# Mutating a minibinder against a winged helix-turn-helix regulator

The target is a winged helix-turn-helix transcriptional regulator from Bacteroidota.

Target sequence: MKNKLDQVDFNILSILAEDAQTPYTEVAKTLIISPGTVHTRIKKMREMGLILGASLNLDYTVMGWNFTAFLGIYLTKITLYKQVIENLIKIREVVKVHHVTGKYDIFIKMHTRDSIHYREIYQDAILTVEGIKGVDSFISVEQNLTRHIDLSG

Starting binder sequence: SRLRPAEEVVRMVEEEMGPKHAEIIRQHQEAHRNALGPMDNLVEFERADGIISVTVRMRKRGSEDWHSVSMATPDPR

Folding the sequences together gives this model.
Amino acid sequence: MKNKLDQVDFNILSILAEDAQTPYTEVAKTLIISPGTVHTRIKKMREMGLILGASLNLDYTVMGWNFTAFLGIYLTKITLYKQVIENLIKIREVVKVHHVTGKYDIFIKMHTRDSIHYREIYQDAILTVEGIKGVDSFISVEQNLTRHIDLSG
Amino acid sequence: SRLRPAEEVVRMVEEEMGPKHAEIIRQHQEAHRNALGPMDNLVEFERADGIISVTVRMRKRGSEDWHSVSMATPDPR
Repeated sequence: MKNKLDQVDFNILSILAEDAQTPYTEVAKTLIISPGTVHTRIKKMREMGLILGASLNLDYTVMGWNFTAFLGIYLTKITLYKQVIENLIKIREVVKVHHVTGKYDIFIKMHTRDSIHYREIYQDAILTVEGIKGVDSFISVEQNLTRHIDLSG
Repeated sequence: SRLRPAEEVVRMVEEEMGPKHAEIIRQHQEAHRNALGPMDNLVEFERADGIISVTVRMRKRGSEDWHSVSMATPDPR
């Protein structure tokens, strides 16, 4: 198994998950370890594929993106899932795509500016994807929480 | 529940849940009509624990393939 983490690794991740711009010297001070240790551990975690990068956390509602929906998608045949996923990921408003088990075959999350923008994407981009048998739409009322998993080890 | 005209479903949703929810249903009905052609509609309301919820189901006429939209809001009653 190549994904071996210890408590020092978890402590570094916990700090950086809250603020990836935390200087490594500050991480080192907080954890009472050397900055060289921080650098080495982060390099290890990048090389193992655990750390993929860093990006901004944004509140899209400030930008006017105020309409969120989840779609449960039934396929005409489960063997079409790759083709359908390839078409769904081309839709800029689609932000999460999961191949799931259970009632649905694919479950997606999408953000739009408003219900009219949502209708346009739903009508012109979702319902036109070959291989979709049916769609159950769930309009998101409120996102009450988003966060990382517990990284404390 | 029984099949209903699209306009009747919108009026029922507006009466029970208000114009914003009715407009979301109208948008879905328009999307389905434009993309898939004439449709059948079903509507079911449920009240529990101070919440009213609705599921509107839509299919192309003659199809066995259903689509739906579900919404919930605090019950004004």

All structures and binding changes described here are computed predictions, not measurements.

## 1. H28M/A31G/S68A

Compared with the starting design, our first incumbent, H28M/A31G/S68A is predicted to bind about equally well. On the binder's second helix, M28 packs against target Y118 and Y122 but lacks histidine's hydrogen bond to Y118, while G31 only grazes the target. On the binder's third strand, A68 keeps the backbone pairing with target V135 and S137. The starting design stays.

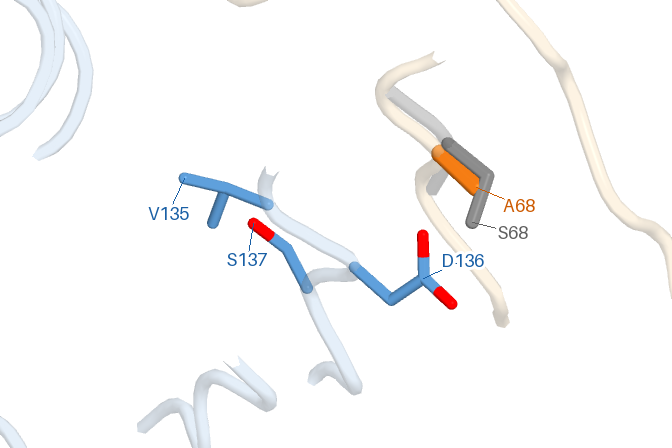
S68A beside target V135, D136 and S137, with the old side chain gray, the new one orange and target residues blue. These views use one predicted model apiece and draw its polar contacts as dashes; only those that persist from model to model count as bonds in the text.

## 2. E30D/H67N/S70Q

E30D/H67N/S70Q is expected to lower affinity. In the incumbent, E30 rests on target R119, H67 on target G134 and V135, and S70 on target F138. The candidate yields no reliable bound structure, so the cause is unresolved and it is dropped.

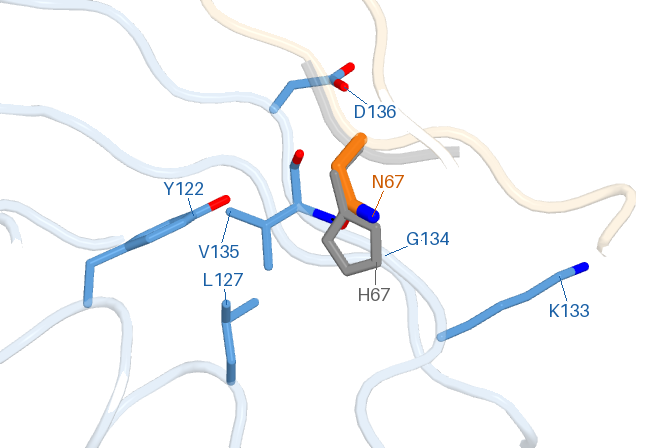
H67N with target Y122, L127 and K133 to D136.

## 3. N34S/A35S/D65L

If N34S/A35S/D65L goes ahead, the incumbent is predicted to remain much the better binder. The mutations remove N34's hydrogen-bonding amide beside target Q123, put a hydroxyl by the nonpolar target L127, and give up a loop salt bridge to target K133. Any of these could matter, but the model cannot place the candidate with confidence.

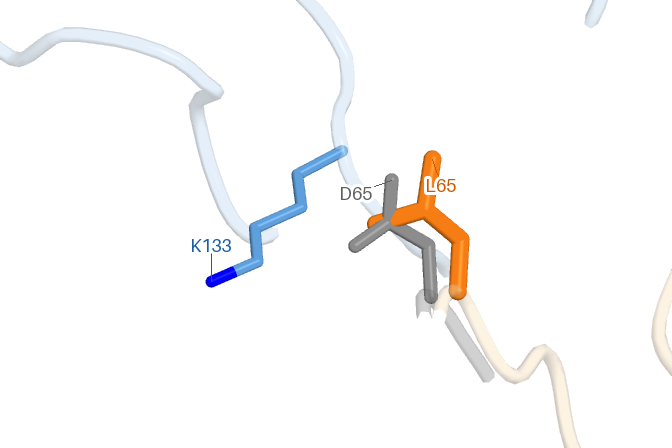
D65L with target K133.

## 4. A31Q/H67W/A72I

A31Q/H67W/A72I makes predicted binding much weaker. Every mutation adds bulk: A31 sits against target Y122 and Q123, H67 lies over target G134 and V135, and A72 just reaches target V141. Crowding is plausible, though there is no dependable model to show it. The incumbent stays.

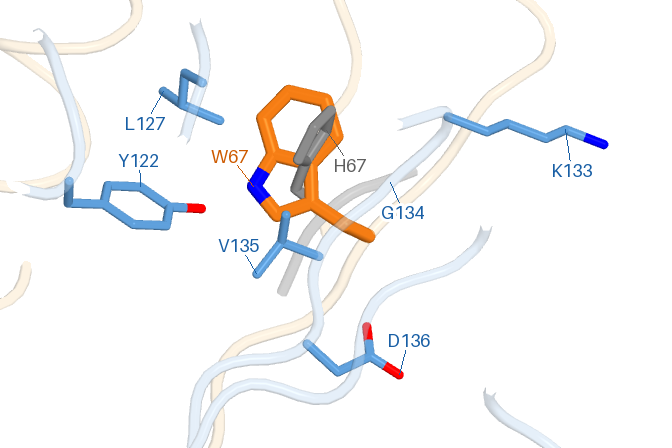
H67W, laid onto the incumbent's pose, with target Y122, L127 and K133 to D136.

## 5. Q27L/H28M

Against the incumbent, Q27L/H28M is predicted to bind far better. L27 exchanges glutamine's hydrogen bond to target R119 for broader packing across target S115, I116 and R119. M28 again lies against target Y118 and Y122, while binder V69 loses contact with target S137.

This patch seems to reward nonpolar packing, which aromatic rings and arginine's aliphatic stem can both support. H28M also appears in the neutral first candidate, which hints at a role for L27 without isolating it. Both mutations enter the new incumbent.

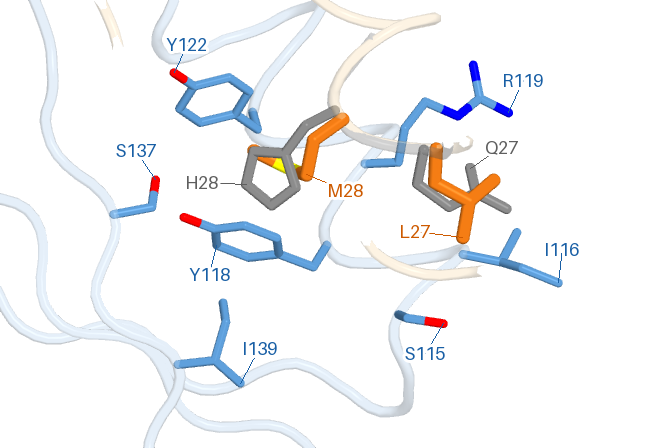
Q27L/H28M with target S115, I116, Y118, R119, Y122, S137 and I139.

## 6. I24V/S68N

I24V/S68N is expected to reduce affinity sharply and is discarded. I24 packs against the target's F67, and S68 pairs with the target strand while hydrogen bonding to target D136. Valine shortens the first contact and asparagine may crowd the second, but no trustworthy complex emerges to distinguish these possibilities.

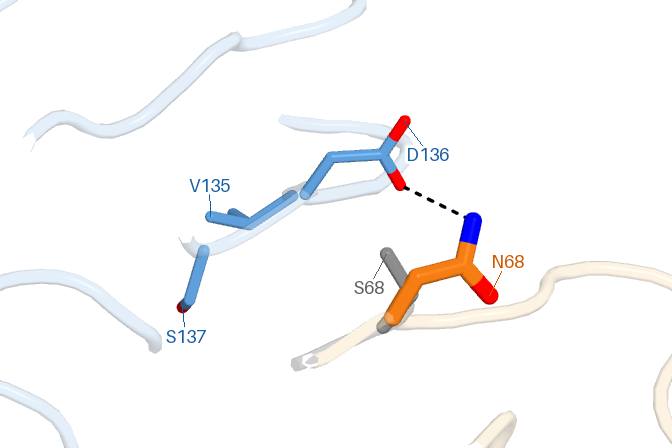
S68N with target V135, D136 and S137.

## 7. L27F/M28R/E30R

Should L27F/M28R/E30R be adopted, the incumbent would be the better binder by a wide predicted margin. Phenylalanine enlarges the side chain facing target I116, one arginine replaces the methionine on target Y118 and Y122, and the other lies near target R119. Poor fit and charge repulsion are only conjectures, since the binding mode is uncertain.

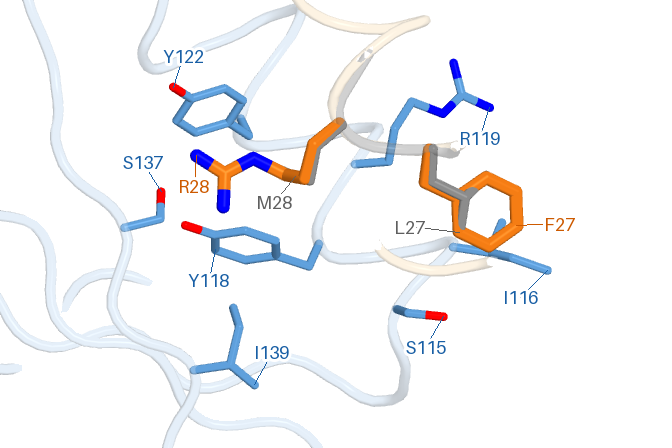
L27F/M28R, laid onto the incumbent's pose, with target S115, I116, Y118, R119, Y122, S137 and I139.

## 8. E23W/A72Y

E23W/A72Y greatly weakens predicted binding. E23 has no steady partner, whereas W23 hydrogen bonds to target S115 and packs on I116. Y72 settles against target V141, and binder E30 gains a salt bridge to target R119.

However, binder S70 loses its backbone hydrogen bond to target I139. Disturbed strand pairing may outweigh the added contacts, and the candidate is rejected.

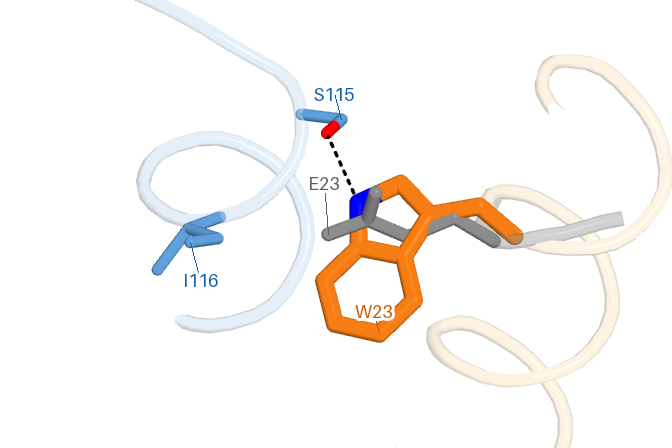
E23W with target S115 and I116.

## 9. A35K/D65N/S70N

Relative to the incumbent, A35K/D65N/S70N is predicted to bind better. Alanine at 35 touches only target L127, but the longer lysine also reaches Q123. N65 packs on target K133 just as D65 does in the incumbent. N70 preserves the pairing with target S137 and I139 and the contact with F138, and adds a hydrogen bond to the S137 backbone.

Wider helix contact and a reinforced strand could both contribute. All three mutations are carried forward.

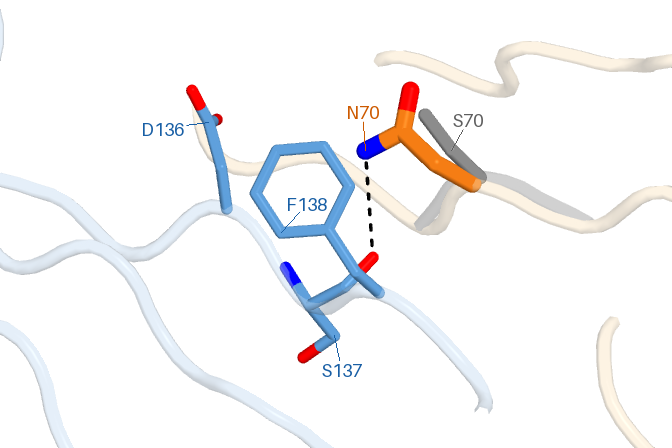
S70N with target D136, S137 and F138.

## 10. K35R/V69Q

K35R/V69Q is expected to leave affinity roughly intact. R35 adds a salt bridge to target D124, a hydrogen bond to the Q123 backbone and packing on T128. Q69 keeps valine's contact with target I139 and hydrogen bonds to S137, while binder M71 loses I139. The new polar contacts may merely repay that loss and the cost of shedding water. The incumbent stands.

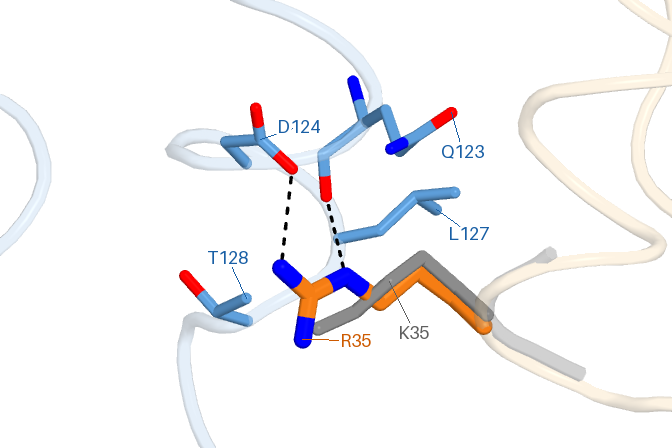
K35R with target Q123, D124, L127 and T128.

## 11. H32M/H67R

With H32M/H67R in place, the candidate is predicted to fall far behind the incumbent. H32 both packs against and hydrogen bonds to target Y122, whereas M32 touches L127 instead. R67 keeps the contacts with target G134 and V135 and also reaches L127. Losing the hold on Y122 is a likely cost, although R67 may share the blame.

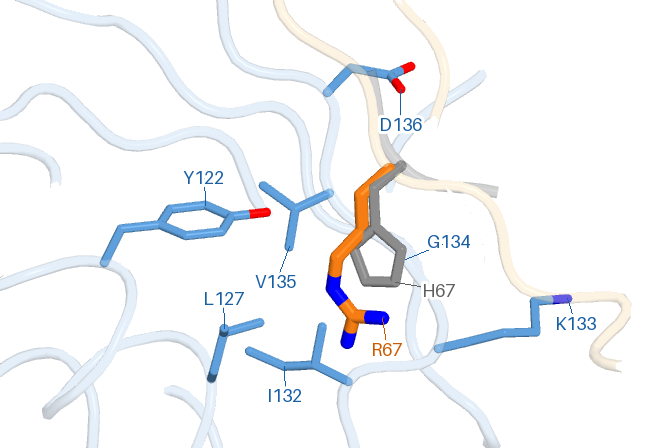
H67R with target Y122, L127 and I132 to D136.

## 12. M28Y/H32Q

M28Y/H32Q makes modelled binding far weaker and is set aside. Both of these helix positions contact target Y122. A rigid tyrosine may fit less well than flexible methionine, and glutamine may not reproduce histidine's ring packing, but the predicted complex is too uncertain to confirm either idea.

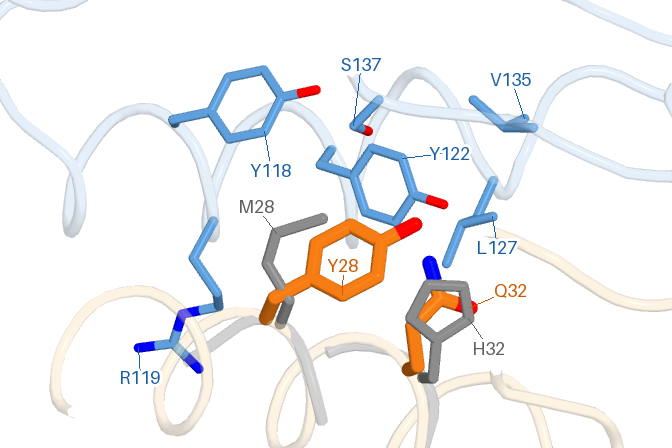
M28Y/H32Q, laid onto the incumbent's pose, with target Y118, R119, Y122, L127, V135 and S137.

## 13. M28R/A31Q/K35R

Versus the incumbent, M28R/A31Q/K35R is predicted to bind far worse, with no convincing docked arrangement. K35R is tolerated in candidate 10, so suspicion falls on the charge introduced beside target Y118 and Y122 and on the larger side chain facing target R119 and Q123. The incumbent is retained.

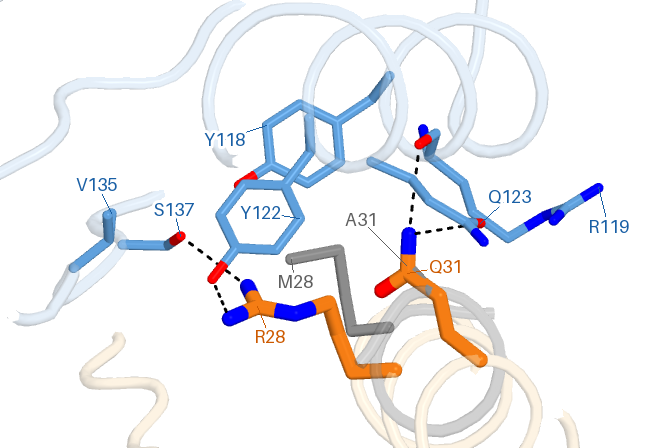
M28R/A31Q with target Y118, R119, Y122, Q123, V135 and S137.

## 14. N65E/W66L/H67T

N65E/W66L/H67T is expected to cut affinity severely and is not kept. E65 still packs on target K133 but forms no salt bridge. L66 loses tryptophan's faint contact with target G134 and V135, and T67 trades histidine's packing there for a hydrogen bond to the V135 backbone. Binder S68 gains a backbone hydrogen bond to target D136. These bonds apparently cannot replace the rings that lead into the binder's strand.

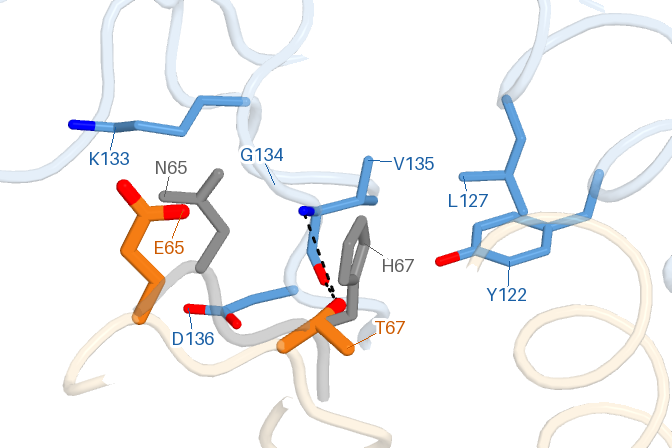
N65E/H67T with target Y122, L127 and K133 to D136.

## 15. K20E/I24V/N34V

If K20E/I24V/N34V goes ahead, the incumbent is predicted to be outperformed. Position 20 has no steady target contact before or after, and V24 packs on target F67 as isoleucine does. V34 keeps the packing on target Q123 but gives up asparagine's hydrogen bond. These contacts do not explain the gain.

The candidate becomes the incumbent. Its tolerance of I24V also points to S68N as the likelier problem in candidate 6.

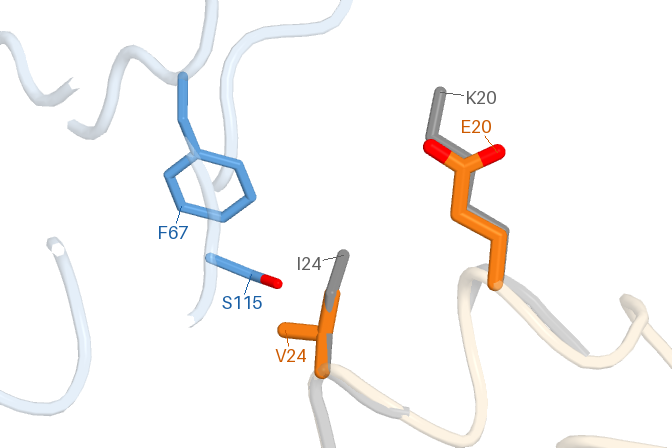
K20E/I24V with target F67 and S115.

## 16. V24T/A31P

V24T/A31P makes predicted binding much weaker. T24 touches target S115 as well as F67, and P31 keeps alanine's contact with target Q123. Further along the helix, however, binder V34 and K35 lose Q123, and K35 also loses target L127. Proline lacks the backbone NH that a helix needs, so distortion is a reasonable inference, though T24's effect is not separated. The incumbent stays.

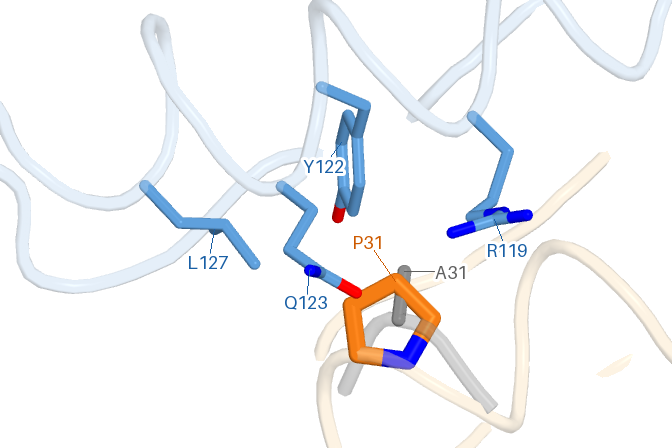
A31P with target R119, Y122, Q123 and L127.

## What the target asks of a binder

The best design is candidate 15, which carries K20E/I24V/Q27L/H28M/N34V/A35K/D65N/S70N. It has a confidently modelled interface and is predicted to bind far better than the starting design.

Final binder sequence: SRLRPAEEVVRMVEEEMGPEHAEVIRLMQEAHRVKLGPMDNLVEFERADGIISVTVRMRKRGSENWHSVNMATPDPR

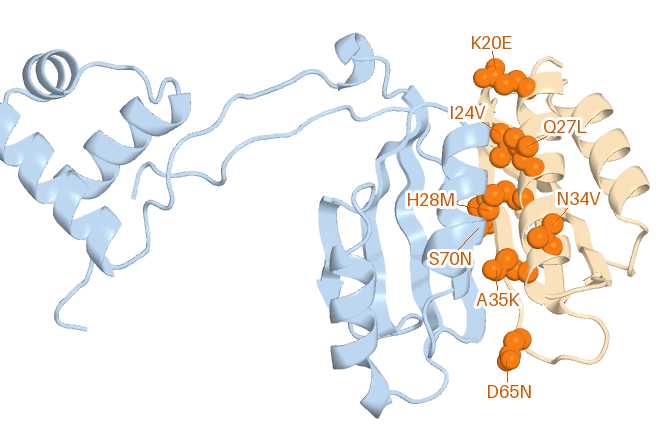
The final complex, with the target pale blue, the binder pale orange and side chains that differ from the start as orange spheres.

The predictions favor a binder that lays a helix against the target's helical face and pairs a strand with target V135 to I139. On the helix, they favor aliphatic residues at 24, against target F67, and at 27, against target S115, I116 and R119, with methionine at 28 on target Y118 and Y122. Position 31 does best small, H32 supplies a ring and a hydrogen bond to target Y122, and lysine or arginine at 35 spans target Q123 and L127.

On the strand, the favored pattern is histidine at 67 over target G134 and V135, a small residue at 68, and asparagine at 70 bonding to the target backbone. Because mutations are tested in groups, each preference is an inference. The predictions argue against arginine or tyrosine at 28, glutamine or proline at 31, replacing H32 or H67, and adding large aromatics at the edges at the expense of strand pairing.